Side-chain edits in a minibinder for Leptospira vanthielii nuclear transport factor 2

The target is the protein annotated as nuclear transport factor 2 in Leptospira vanthielii, and the sequence used may represent a single domain of it.

Target sequence: MKIPKIAETLIQASNERDVEMYLSCFTQNAIYADIGEKETVVGKKAIEKNFREMKYEVHTEPTHIEETSDKITMKVKATGNFKGSPLHFEYQIKLQSGLIQDLKIDLI

Starting binder, 72 residues: NPLAARIEQLHARVKELMNQLSEDTVEEYADLIADVVNYADNHSDTDADRRESIRRFEELIATLEAALAAEQ

Co-folded model of the target and the binder:
């Protein structure tokens, strides 16, 4: 499966819990929205806090991807120590200048 | 749905304003921006929901436009 580099880096950083690599994927003012948790944050500082406060061990694997010029829709399988594992999510990624300006995560 | 399309236009306008504002000002309004976006994402079942989202976005945009004018 062919994955855009930015999406591959995001998944790798998340699985490795590499905060610096994870934040490098986003614009400074990026909007991060987790629909299932009803949580939206704005800016790298808030995204970092959200990333560091993850309380579960989660491995994320892409299962399907569709790409346009500035939008990536990626379905993922999340496996971990959370209730109901595995779960499937859809990432909607909107890019600006090659970086993530908008990330929306919704349970499928 | 024309109301959903309007929301996308307003969301794009918010992002334009964020790119024009200083980082300190965006940080000051970050929670308000997040609240408006969060409302729209979680209240999208009816046209009444969409109209309320539009009202909230328009109020936010007026606030950010005033903040931008104050920076200049």
């Amino acid at each position: 499966m062919k994955i855009p580099k930015i999406a591959e880096t995001l998944i790798q950083a998340s699985n490795e819990r590499d905060v610096e690599m994870y934040l490098s994927c986003f614009t400074q003012n990026a909007i991060y929205a987790d629909i299932g948790e009803k949580e939206t944050v704005v800016g790298k500082k808030a995204i970092e806090k959200n990333f560091r406060e993850m309380k579960y061990e989660v491995h994320t694997e892409p299962t399907h991807i569709e790409e346009t010029s500035d939008k990536i829709t990626m379905k993922v399988k999340a496996t971990g120590n959370f209730k109901g594992s595995p779960l499937h999510f859809e990432y909607q990624i909107k890019l600006q200048s090659g970086l993530i300006q908008d990330l929306k995560i919704d349970l499928i | 749905n024309p109301l959903a399309a309007r929301i996308e236009q307003l969301h794009a306008r918010v992002k334009e304003l964020m790119n024009q504002l200083s980082e300190d000002t965006v940080e000051e309004y970050a929670d308000l921006i997040a609240d408006v976006v969060n409302y729209a994402d979680n209240h999208s079942d009816t046209d009444a929901d969409r109209r309320e989202s539009i009202r909230r976005f328009e109020e936010l945009i007026a606030t950010l436009e005033a903040a931008l004018a104050a920076e200049q």

The site lies mostly on the target's strands, which supply nonpolar I31, A33 and V42, polar T40, Q96 and Q101, and charged K38, K94, D102 and K104. Target Q28 and N29 border it from a loop, and I35 and K45 from helical segments. The binder meets this surface with its first two helices. All structures and outcomes here are computed, so each change in binding is a prediction and none has been measured. Each design is made from the best design so far and compared with it.

Design 1. V26→S is expected to reduce affinity. In the starting binder, V26 sits on helix 2 and rests against N29 in the target's loop. Serine only grazes that residue, and a new contact between binder A34 and target V41 does not make up the difference. Valine's branched hydrocarbon probably covers the loop in a way that a smaller, polar side chain cannot, even though the partner residue is itself polar. The edit is dropped.

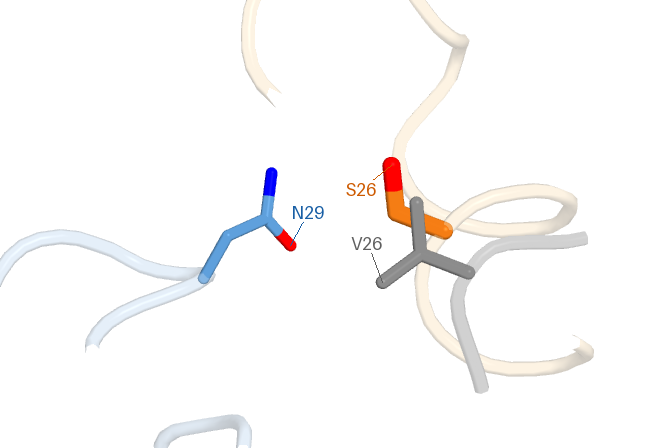
V26→S beside target N29, with the old side chain in gray, the new one in orange and the target's residues in blue. Here and below, any dashes link polar atoms that lie close in one sampled model; some don't hold up in repeat predictions, and the text doesn't count them.

Design 2. V26→Y is predicted to diminish binding sharply. Where valine lay against target N29, tyrosine leaves the model unable to place the binder with confidence, so there are no new contacts to interpret. The aromatic ring may be too large for the space beside the loop. Together with the serine result, this suggests that the position suits a compact nonpolar residue, and V26 stays.

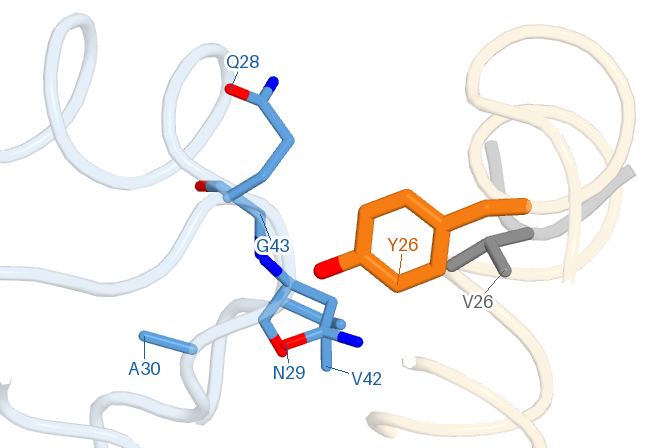
V26→Y with target Q28, N29, A30, V42 and G43.

Design 3. E27→K gives a predicted loss. Binder E27, on helix 2, forms a salt bridge with target K45, and the lysine that replaces it brings a positive charge close to that same residue. An attraction thus becomes a likely repulsion, although this edit alone cannot separate the cost of losing one from the cost of adding the other. The starting binder remains the best design so far.

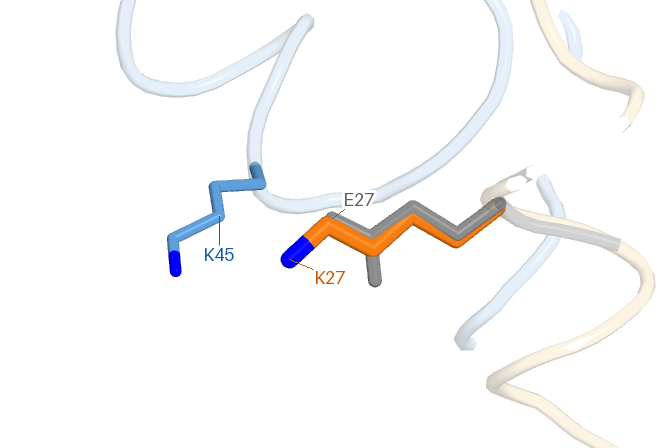
E27→K and target K45.

Design 4. H11→Q is predicted to boost binding. This helix 1 position lies at the margin of the interface, where histidine makes only glancing contact with target I31 and D102. Glutamine, which trades the ring for a flexible, neutral amide, does the same, so the contacts do not explain the gain. Q11 is carried forward in the new best design so far.

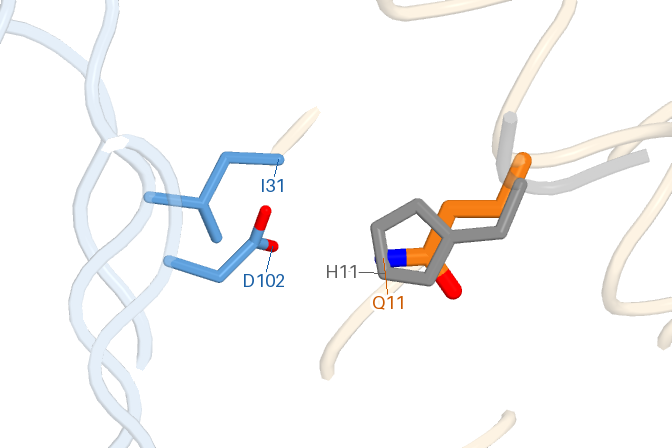
H11→Q near target I31 and D102.

Design 5. With D41→M, the binder is less likely to bind, by the model. D41, toward the end of helix 2, lies against target I35 and forms a salt bridge with target K104. Methionine keeps the I35 contact and also reaches target A33, while binder N38 gains a hydrogen bond to the backbone of target K38. The salt bridge, however, is gone. The charge pair appears to be worth more here than the added nonpolar contact, and D41 is retained.

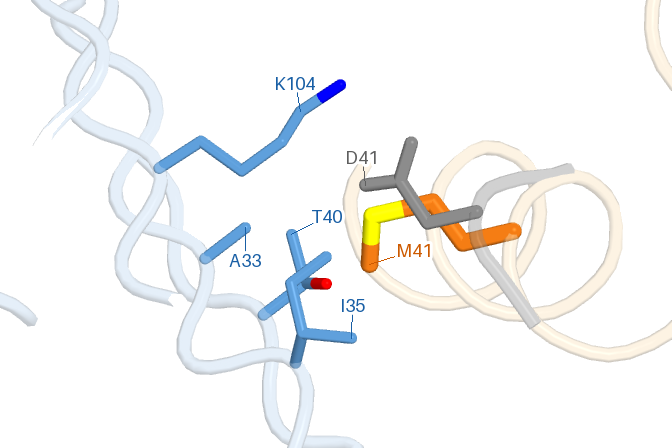
D41→M among target A33, I35, T40 and K104.

Design 6. I33→A leads to a large predicted loss. Binder I33, in the middle of helix 2, leans on target V42, a pairing that shields two branched hydrocarbons from water. With alanine there, no reliable arrangement of the complex emerges. A single methyl group is probably too short to cover V42, and the truncation could also loosen the binder's own core. The edit is not kept.

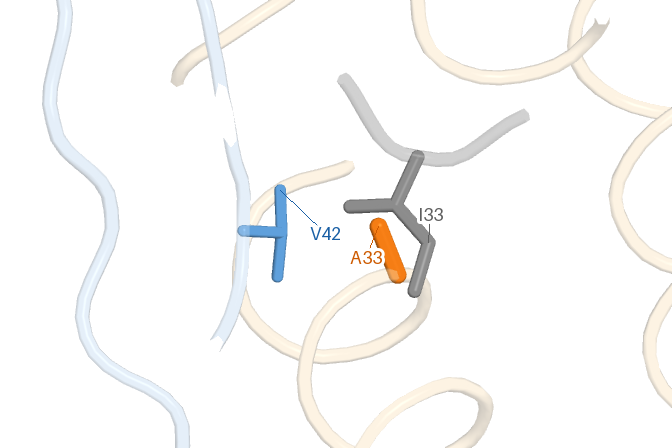
I33→A opposite target V42.

Design 7. A34→K is expected to reduce affinity greatly. In the best design so far, binder A34 sits against target T40 and V41, where helix 2 passes over the strand. The lysine variant cannot be positioned on the target with any certainty. Alanine's small size presumably permits a close approach, whereas a long, charged side chain would have to push the helix away or be partly buried. A34 stays.

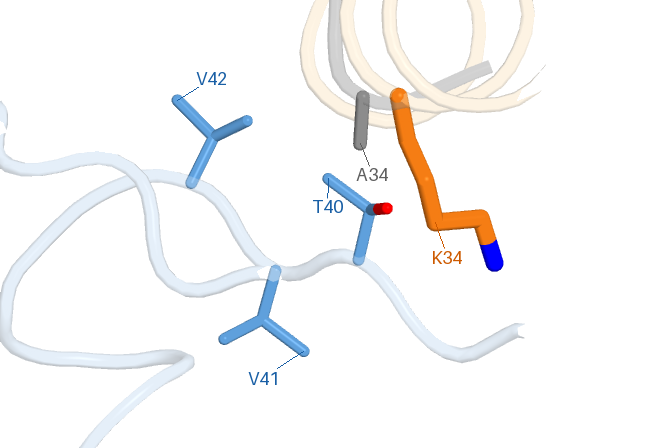
A34→K with target T40, V41 and V42.

Design 8. K15→R leaves predicted binding about the same. On helix 1, K15 lies against target I31 and forms a salt bridge with target D102, but it is also near the positive charge of target K94. Arginine exchanges the I31 contact for one with target Q101 and preserves both charge relationships. The same mix of attraction and repulsion plausibly accounts for the similar result, and the edit is not adopted.

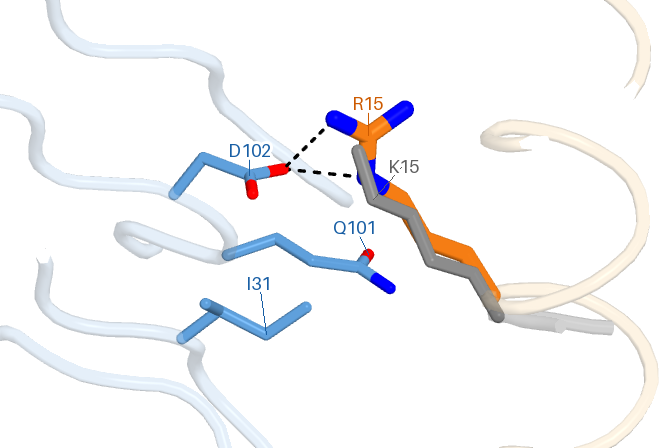
K15→R with target I31, Q101 and D102.

Design 9. The combination M18→Y + V37→Q + N38→H is predicted to bind much worse. Beforehand, M18 on helix 1 contacts target N29 and shares a backbone hydrogen bond with it. On helix 2, V37 lies across target I31 and T40, and N38 both touches and hydrogen-bonds to T40. Afterward, the model finds no dependable binding geometry. Extra bulk at 18, a polar amide over I31 and a ring beside T40 could each contribute, but the loss cannot be assigned to any one of them. All three edits are discarded.

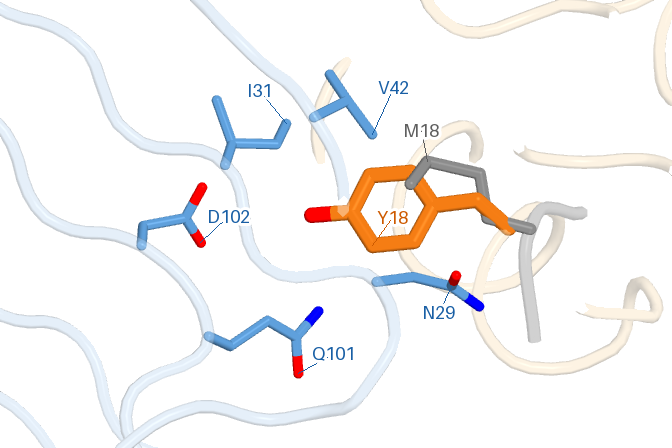
M18→Y with target N29, I31, V42, Q101 and D102.

Design 10. N38→L makes no appreciable difference to expected affinity. Leucine cannot form the hydrogen bond that binder N38 makes to target T40, but it stays in contact with that residue and also lies against target K38. Either the added nonpolar contact offsets the lost bond, or the bond contributes little, as is common where water can take its place. The best design so far keeps N38.

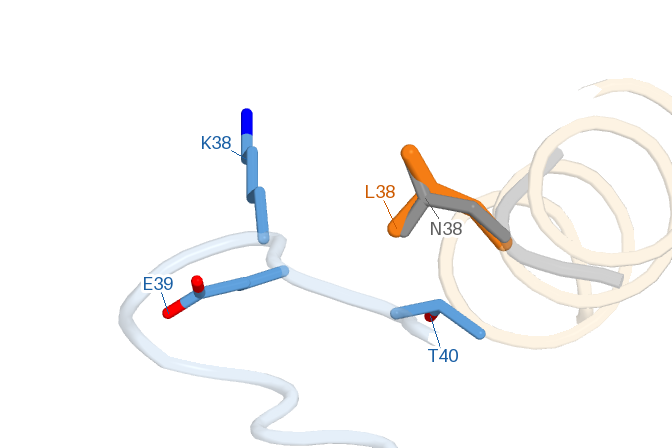
N38→L beside target K38, E39 and T40.

Design 11. For E27→D, predicted binding is essentially unchanged. Aspartate keeps the negative charge but is shorter by a methylene group, and the salt bridge with target K45 fades to a marginal contact. Elsewhere, binder N19 gains a hydrogen bond to target N29, binder K15 is no longer close to target K94, and binder A30 loses touch with target V42. These shifts may cancel. Read alongside design 3, the result suggests that the sign of the charge facing K45 matters more than an intact salt bridge. E27 is retained.

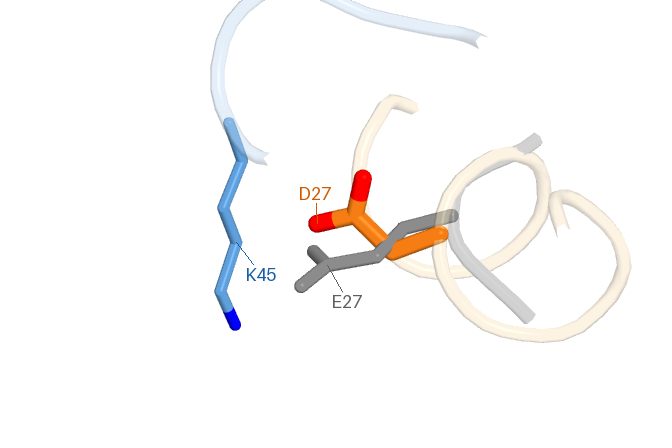
E27→D and target K45.

Design 12. With I33→T + A34→S + D41→S, the binder is far less likely to bind, by the model. The original helix 2 residues contact target V42 (from I33), T40 and V41 (from A34), and I35 and K104 (from D41, through a salt bridge in the latter case). Once all three carry small hydroxyl side chains, the placement of the binder becomes uncertain. Less nonpolar cover for the strand and the loss of the charge pair would fit designs 5 and 6, though the individual effects are not resolved. None of the edits is kept.

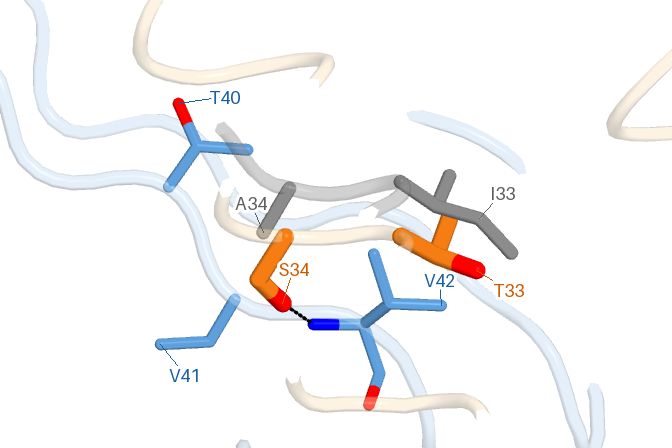
A34→S and I33→T with target T40, V41 and V42.

Design 13. K15→L is expected to enhance affinity. Leucine gives up the salt bridge with target D102 and removes the positive charge near target K94. It fits against target I31, Q101 and D102, with a backbone hydrogen bond to Q101. Other binder residues adjust as well: N19 settles against target Q96, L21 gains a backbone hydrogen bond to target N29, D41 lies more snugly against target K104, and N38 leaves target T40.

Since arginine brought no gain at this position, a neutral, nonpolar side chain seems to suit it better than a cation caught between opposite charges. Relief of the repulsion may be only part of the reason, because design 11 also separated K15 from K94 without a net benefit. L15 joins Q11 in the best design so far.

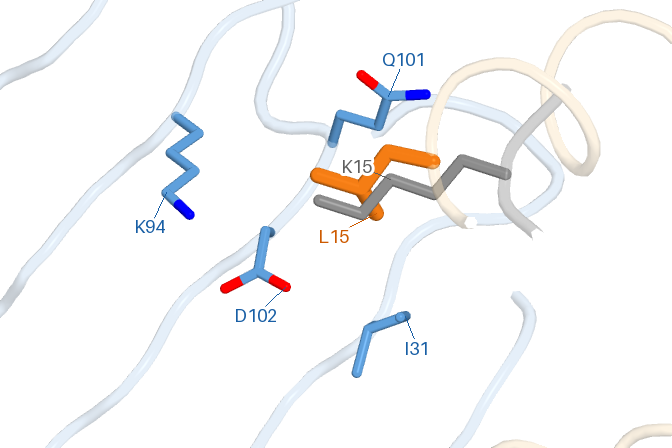
K15→L among target I31, K94, Q101 and D102.

Design 14. Y29→L + N42→Q + D45→G yields a predicted gain. Binder position 29, on helix 2, and position 45, in a loop, have no persistent contact with the target before or after. At position 42, asparagine touches target K38, and the longer glutamine keeps that contact while adding a hydrogen bond to the backbone of target I35. That bond is a plausible source of the gain, but the other two edits could act through the binder's own packing or loop shape, and no variant separates them. All three are carried forward.

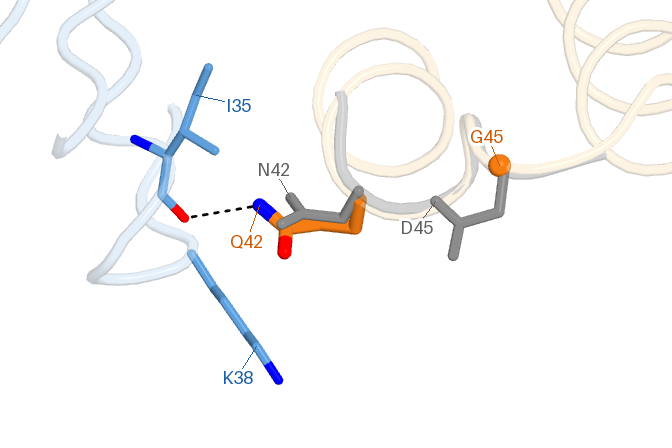
N42→Q and D45→G, shown with target I35 and K38.

Design 15. M18→F is predicted to diminish binding severely. Phenylalanine retains methionine's contacts with target N29 and I31, including the backbone hydrogen bond to N29, and extends to target V42. Binder N19 gains hydrogen bonds to target Q96 and Q101, while binder L21 loses its backbone hydrogen bond to N29. These changes do not readily explain so large a loss. A rigid ring may crowd a space to which methionine can adapt, which would also be consistent with the tyrosine in design 9. M18 stays.

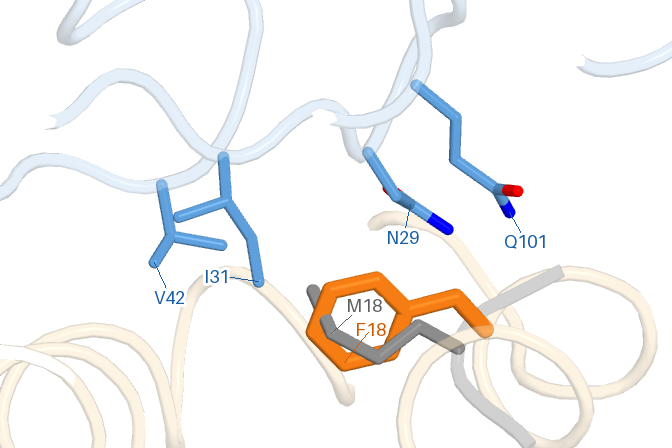
M18→F with target N29, I31, V42 and Q101.

Design 16. M18→T has little effect on predicted binding. Threonine keeps the contact and backbone hydrogen bond with target N29 but no longer reaches target I31, and binder A30 loses its contact with target V42. Position 18 therefore appears to tolerate a smaller side chain much better than an aromatic one, perhaps because a bond made through the backbone needs no particular side chain. The edit is not adopted.

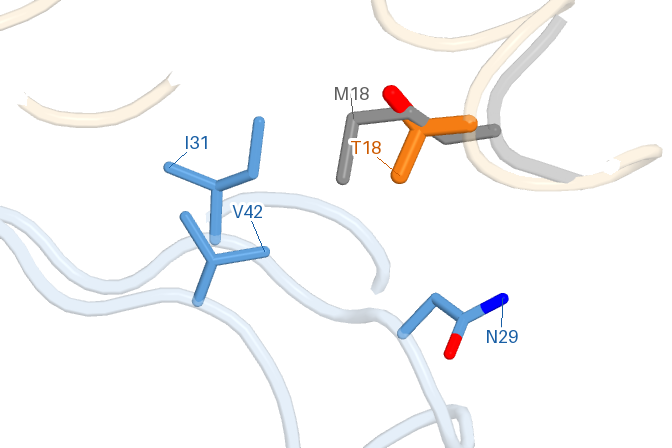
M18→T with target N29, I31 and V42.

The best design overall is design 14, which differs from the start by H11→Q + K15→L + Y29→L + N42→Q + D45→G. It is predicted to bind far better than the starting binder, and its interface is modelled with confidence.

Final binder sequence: NPLAARIEQLQARVLELMNQLSEDTVEELADLIADVVNYADQHSGTDADRRESIRRFEELIATLEAALAAEQ

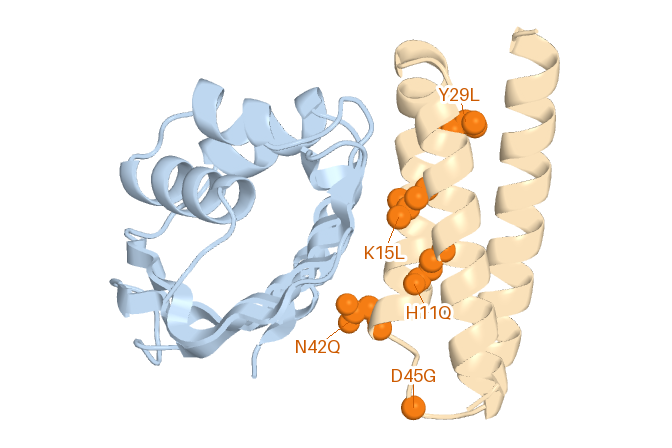
The whole final complex, with the target in pale blue, the binder in pale orange and the side chains that differ from the start as orange spheres.

For this target, the predictions favor a close-fitting, largely nonpolar face on binder helix 2. It has a compact hydrophobic residue at 26 against target N29, a substantial one at 33 over target V42, and a small one at 34 against target T40. Binder A30 and V37 complete the face, though neither was edited alone. On helix 1, the model prefers leucine to a cation at 15, beside target I31, Q101 and D102, and glutamine to histidine at 11. Position 18 accepts methionine or threonine, and both it and binder L21 make backbone hydrogen bonds with target N29 in the best design.

Around this center, the predictions favor acidic residues at binder 27 and 41, facing target K45 and K104. Glutamine at 42 reaches the backbone of target I35, although its benefit was seen only together with L29 and G45, and position 38 takes asparagine or leucine about equally well. They disfavor aromatic rings at 18 and 26, shrinking the side chain at 26 or 33, a long charged residue at 34, a positive charge facing target K45, and trading the salt bridge with target K104 for nonpolar contact.